Designing a minibinder against a flavin reductase

Target, a flavin reductase from Kordiimonadales (possibly one domain of it): MTISAEDFKQGMRRLGGAVNIVTAANEGVWAGLTATAVTSLSAEPPRLLACVNRQGATYDTISRGRKLAVNVLGVHHKDLAMRFAGMNGEPEDERFDGGDWSADTGCAPVLKDALVSFACDVENIMDVGSHGIVIGSIRSINVASGNPITPLCYVDGSWAQLTELL

Starting binder, 81 residues: SHDEEARIRIANSMTEAIEALKNGKADEFLEKHGYKSMKSAAYFFFDAVDFLTQHSEDGEVTWEELLKLKEELQKEYDKSQ

Predicted complex (target, then binder):
Amino acid sequence: MTISAEDFKQGMRRLGGAVNIVTAANEGVWAGLTATAVTSLSAEPPRLLACVNRQGATYDTISRGRKLAVNVLGVHHKDLAMRFAGMNGEPEDERFDGGDWSADTGCAPVLKDALVSFACDVENIMDVGSHGIVIGSIRSINVASGNPITPLCYVDGSWAQLTELL
Amino acid sequence: SHDEEARIRIANSMTEAIEALKNGKADEFLEKHGYKSMKSAAYFFFDAVDFLTQHSEDGEVTWEELLKLKEELQKEYDKSQ
């Protein structure tokens, strides 16, 4: 018995997640998309993973350039998250006109004011149907200074924020 | 809501792209909307479909409708190559 699309939708809405922009670079060409499917994989060696749809410029750029970055967003990045999710209707080549991006030579672009950015080399890509699981070896971490931090989340059909429990 | 507006916009964009491909008017579509190629336009729309069908609620435009348009756009693009 296969689960229904409705059960999947209702379940995934509750799973939710912190919102990131996954970025990539290949020979000076940048790509990026908004994603929640990012997680720490291991500390030794330092790794993360991201699940990226294989039908997209970001996957193509990751595959060819073997560079990615994960940019963890704060609540003030909601409009940027919508932009990189394709929700605002901007043309593809204007995507990086939003946000303050920079890249070291041969690296994927990082968001200067991200809560944290992880610059990675692609270690492996496991193709699993519609998506690839991209394993990133973390080469640098840039943690924003200042407090408080307020991560942007998407859960239960809404953009949301995290607050400390009492 | 922003999400419903995005669902409507993406569905309309994909519908227009499909019609442009069927009618041999891809160049007019690309110039009108500022895309480099039909492939990059489709990939841009597919980013939105992927996010909307994983995270947002259904509205007047449903997940099923978005996925059907994505499949049709991919099919028409493939026929045009």

The site on the target includes a largely nonpolar patch around A85, M87, Y154 and W159. Around it lie the basic K9 and R13, the polar N53 and Q55, and a highly charged stretch from E90 to R95. The binder meets this surface mainly with helix 3, assisted by helices 1 and 4 and by loops. All structures here, and every effect of a change on binding, come from computation rather than measurement. Each round makes one change to the working design, the best binder so far.

Round 1. F51I, in helix 3, is predicted to weaken binding greatly. The phenylalanine rests against target T34, A85, M87, Y154 and W159, whereas the isoleucine variant cannot be placed reliably on the target. A shorter, branched side chain probably cannot cover this broad patch. F51 stays.

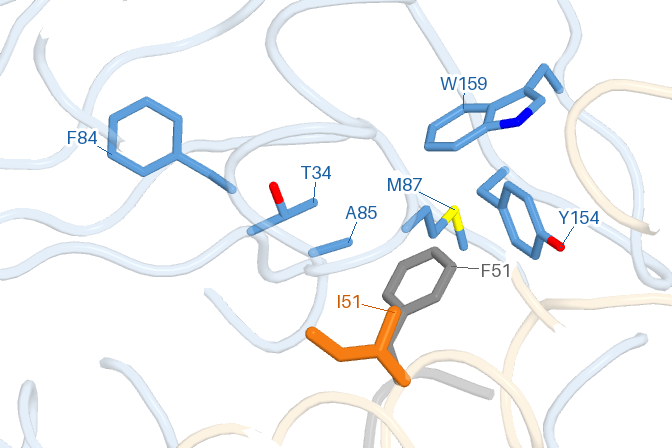
F51I beside target T34, A85, M87, Y154 and W159, with the old side chain gray, the new one orange and target residues blue. These views use one predicted model apiece and draw its polar contacts as dashes; a bond that most other predictions lack is treated as absent in the text.

Round 2. The calculation disfavors D50T, also in helix 3. The aspartate hydrogen-bonds to target N53. With threonine the binding geometry is uncertain, so we can only infer that the carboxylate's reach or charge matters. D50 is retained.

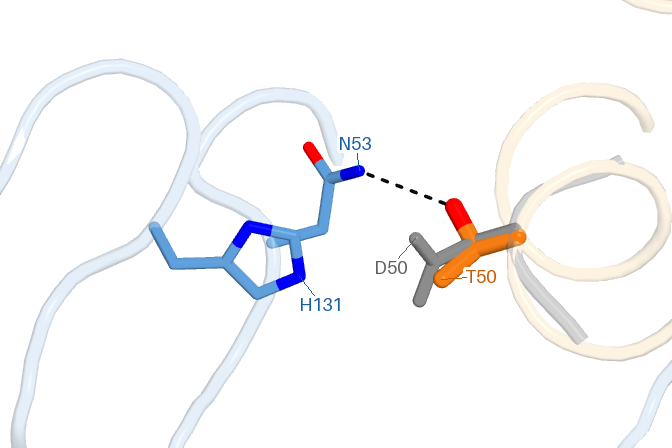
D50T with target N53 and H131.

Round 3. W63D, in helix 4, is predicted to strengthen binding. Tryptophan lies against target K9; aspartate keeps that contact and adds a salt bridge, plausibly a better match for a lysine. The backbones of binder L52 and T53 also gain hydrogen bonds to K9, although binder D58 loses its salt bridge there and binder R7 now brings a like charge close. D63 enters the working design.

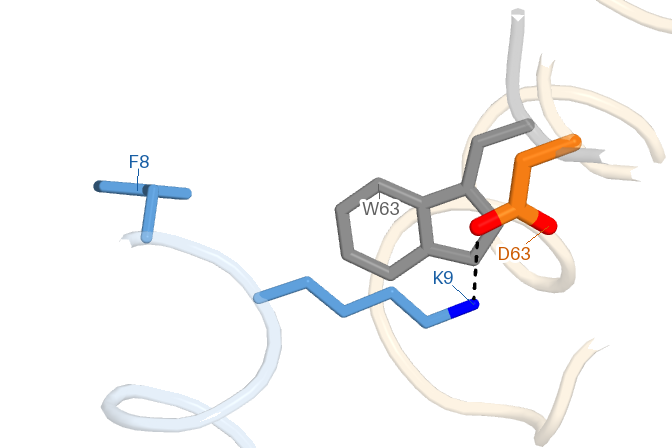
W63D beside target F8 and K9.

Round 4. F44T, in helix 3, is computed to be favorable. The ring touches target G86, E90, P91, E92 and R95, while threonine touches just G89. Nearby, binder Y35 gains a hydrogen bond to the target G89 backbone, and binder K36 a salt bridge to target D93. Removing a bulky nonpolar group may let this polar region fit together better. T44 is carried forward.

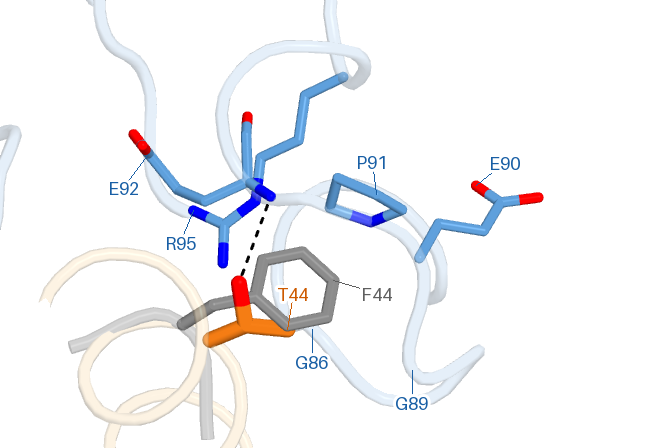
F44T with target G89, E90, P91, E92 and R95.

Round 5. T44E leaves predicted binding about the same. In place of threonine's contact with target G89, glutamate lies against target E90 and forms a salt bridge with R95, but also approaches the negative E92. Attraction and repulsion may cancel. The working design keeps T44.

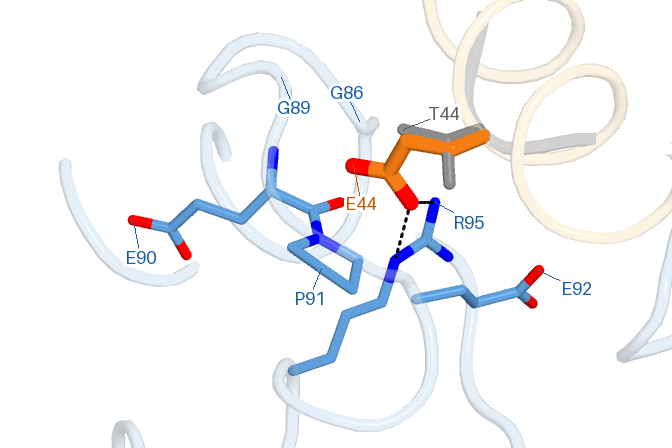
T44E among target G89, E90, E92 and R95.

Round 6. H2D, in helix 1, is predicted to boost binding. By this stage the histidine has no consistent partner on the target. Aspartate forms a salt bridge with target K78 and rests against M82, so the gain probably comes from the new charge pair. D2 is adopted.

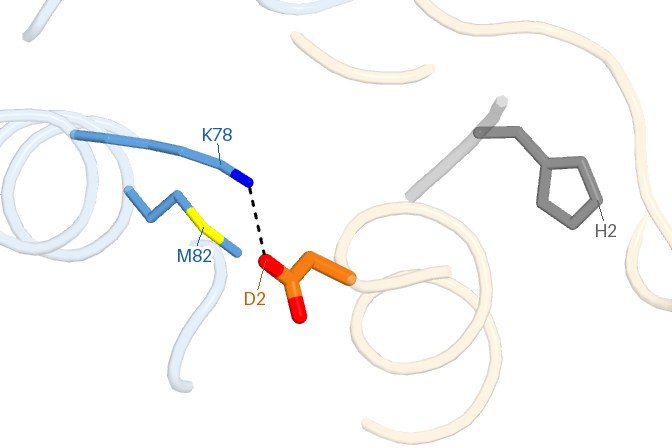
H2D with target K78 and M82, the old binder laid onto the new pose.

Round 7. R7V, in helix 1, is predicted to diminish binding. Arginine sits near the like-charged target K9, and valine makes no lasting contact. Relieving repulsion should help, so these contacts do not explain the result. The cost may lie elsewhere: despite some gains, binder D50 loses its bond to target N53 and binder F51 its contact with target T34. R7 remains.

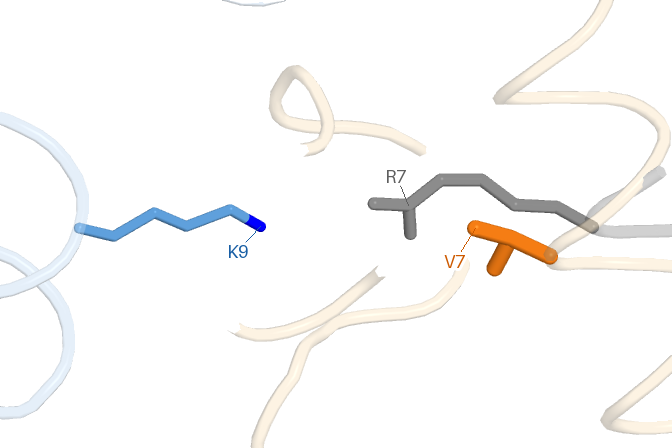
R7V next to target K9.

Round 8. D47P, in helix 3, is strongly disfavored by the calculation. Aspartate contacts target L33 and forms a salt bridge with R95; proline only grazes target N53, Q55 and A85. Binder K36, F51 and H55 lose contacts too. Proline removes the charge and, lacking a backbone NH, probably distorts the helix as well. D47 is kept.

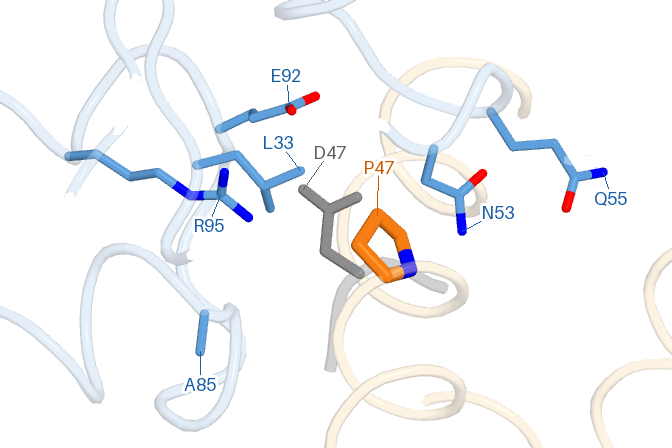
D47P with target L33, N53, Q55, A85 and R95.

Round 9. S56N, in the loop after helix 3, is computed to be unfavorable. Serine's backbone hydrogen-bonds to target K9. Asparagine preserves this and adds bonds to target R13, Y154 and the G157 backbone, so the local contacts offer no explanation. Farther off, binder D2 nears the like-charged target D79, which may contribute. S56 stays.

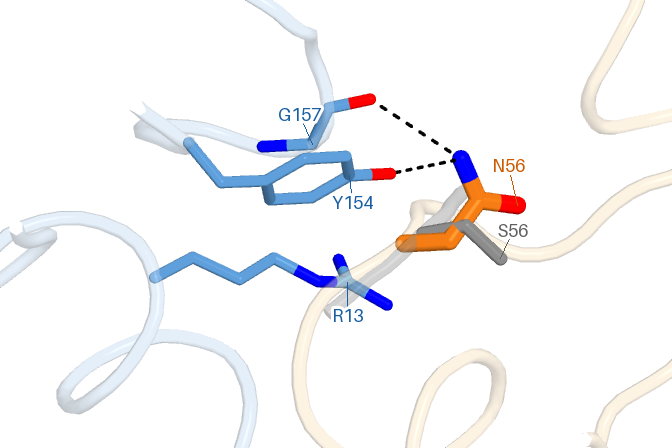
S56N beside target R13, Y154 and G157.

Round 10. L52Q, in helix 3, is predicted to weaken binding. Leucine nestles against target M87. Glutamine gives that up, making only a backbone hydrogen bond to target K9, and binder F51 loses touch with target T34. A polar amide is likely a poorer neighbor for methionine. L52 is retained.

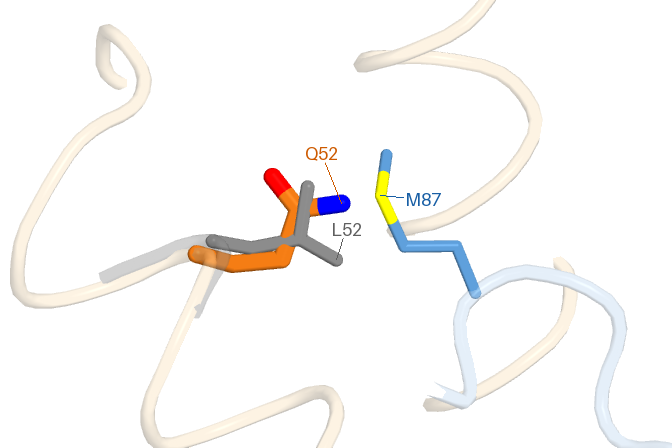
L52Q with target M87.

Round 11. F51R is predicted to diminish binding sharply. Where the ring spans the nonpolar patch, arginine merely brushes target T36, A85 and M87, no longer engaging Y154 or W159. Binder H55 also parts from target T36. Together with round 1, this suggests that the patch needs a side chain both broad and nonpolar. F51 again stays.

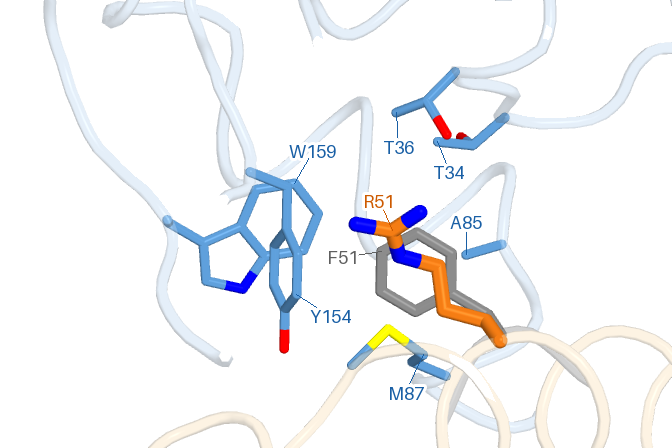
F51R among target T36, A85, M87, Y154 and W159.

Round 12. K70H, in helix 4, is computed to be roughly neutral. Lysine scarcely reaches target Q55, while histidine hydrogen-bonds to it. Binder K39 gains a salt bridge to target D60, but binder D50 loses its bond to target N53, perhaps offsetting the gains. The working design keeps K70.

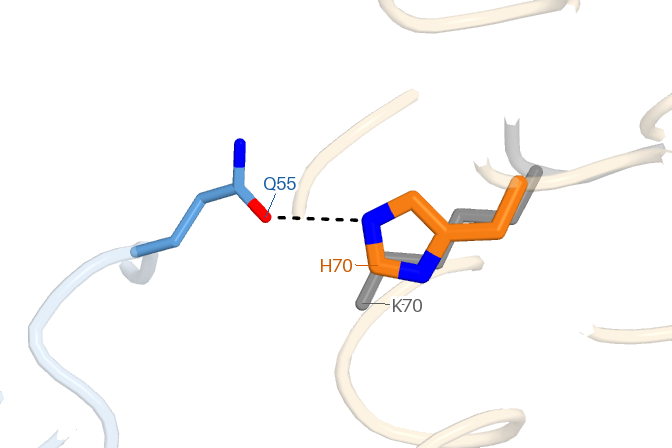
K70H next to target Q55.

Round 13. Y43R, in helix 3, makes little difference to predicted binding. Tyrosine lies along target Q55, G56 and A57; arginine contacts A57 and E92 and forms a salt bridge with target D60. One set of interactions seems to replace another of similar worth. Y43 remains.

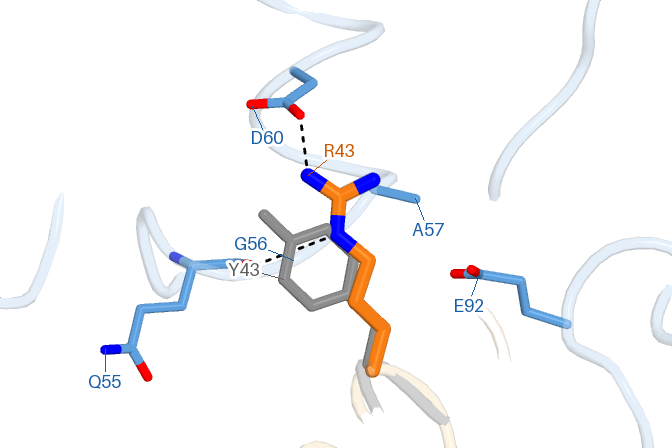
Y43R with target Q55, G56, A57, D60 and E92.

Round 14. With R9L, in helix 1, computed binding is essentially unchanged. Both side chains touch target N88, but only arginine hydrogen-bonds to the target M87 backbone. That bond apparently adds little, as often happens when water can take its place. R9 is kept.

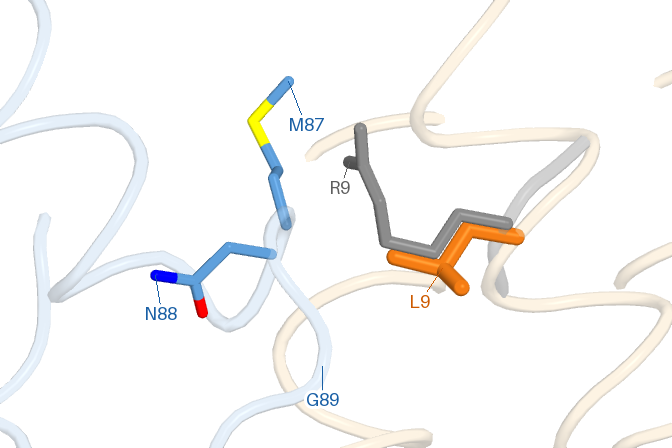
R9L beside target M87, N88 and G89.

Round 15. F45Y, in helix 3, is neither favored nor disfavored by the calculation. Phenylalanine has no regular contact with the target, and tyrosine only skims target G89, suggesting a peripheral position. Binder K36 stops packing against target D93 without evident cost. F45 stays.

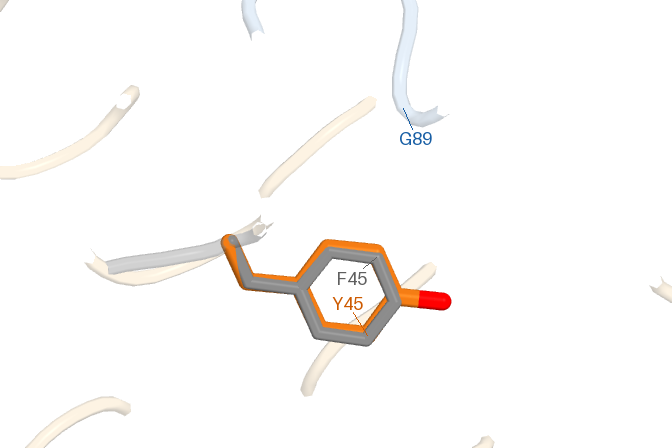
F45Y near target G89.

Round 16. Y43N is predicted to leave binding much as it is. Asparagine trades the ring's contacts with target Q55, G56 and A57 for packing and a hydrogen bond at target E92. Aromatic, basic and small polar side chains each find partners here, which may explain the tolerance. Y43 is retained.

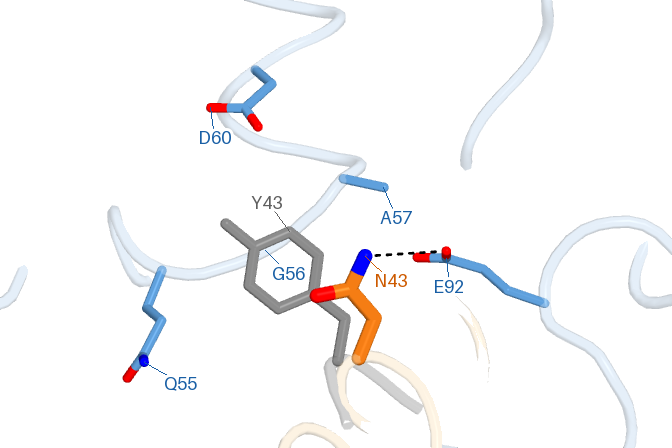
Y43N with target Q55, G56, A57 and E92.

Round 17. E57K, in the loop after helix 3, has little computed effect. Glutamate's salt bridge with target R13 disappears, and lysine settles against target G157. A loop may have enough freedom to absorb a charge reversal by redirecting the side chain. E57 remains.

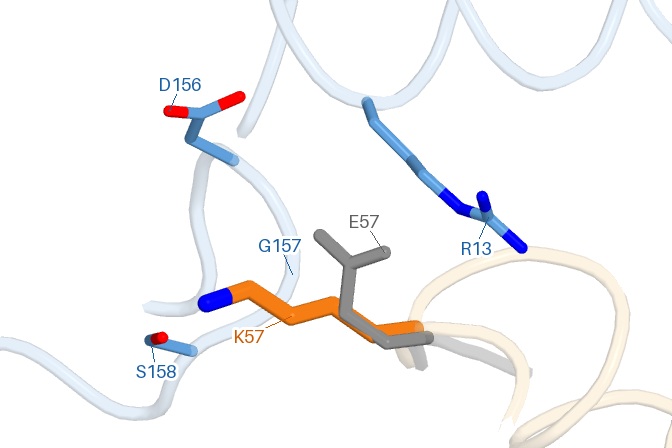
E57K beside target R13, D156 and G157.

Round 18. S56K is disfavored by the calculation. Lysine contacts target G157 and hydrogen-bonds to its backbone, but serine's backbone bond to target K9 is lost. So are binder T53's bond to K9 and binder H55's contact with target T36. Since asparagine is also disfavored while keeping its K9 bond, small size may be what this position needs. S56 is kept.

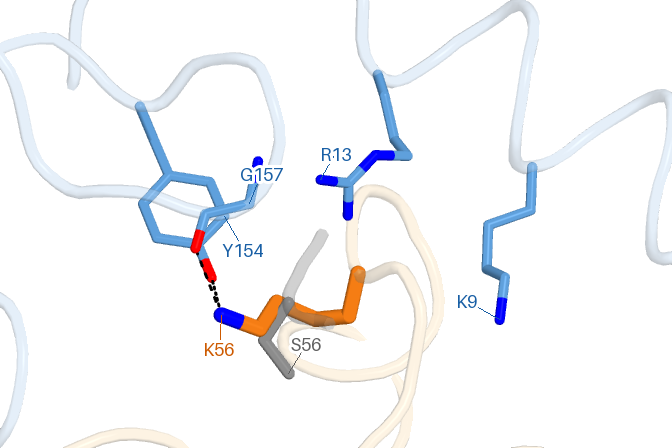
S56K with target K9, R13, Y154 and G157.

The best design overall carries H2D, F44T and W63D. Its interface is modelled with confidence, and the calculation favors it far above the start.

Final binder: SDDEEARIRIANSMTEAIEALKNGKADEFLEKHGYKSMKSAAYTFFDAVDFLTQHSEDGEVTDEELLKLKEELQKEYDKSQ

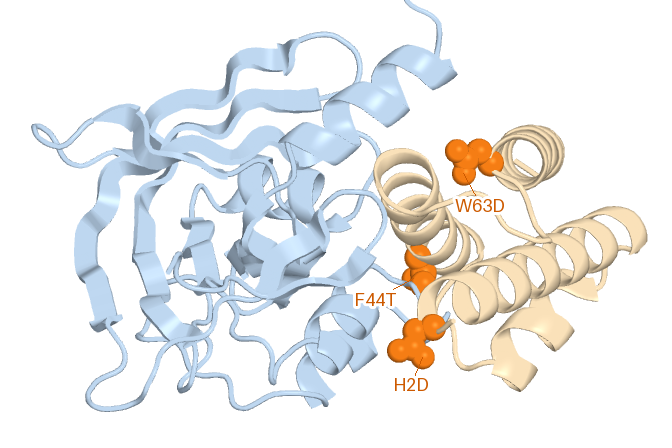
The final complex, with the target pale blue, the binder pale orange and side chains that differ from the start as orange spheres.

What does this target want from a binder? The predictions favor an interface built on helix 3. Binder F51 supplies a broad aromatic ring for the patch around target M87, Y154 and W159, with nonpolar L52 beside it. Binder D47 and D50 offer carboxylates to target R95 and N53. Around this center, aspartates are favored at binder positions 2 and 63, facing target K78 and K9. Position 44 does better with threonine or glutamate than with phenylalanine, and position 56 with serine than with asparagine or lysine. Binder positions 9, 43, 45, 57 and 70 tolerate the substitutions tried.

The predictions argue against isoleucine or arginine at binder position 51 and proline at 47 above all, and also against threonine at 50, glutamine at 52 and valine at 7. They do not reliably reward an extra hydrogen bond or salt bridge, so each should be weighed against what shifts elsewhere in the interface.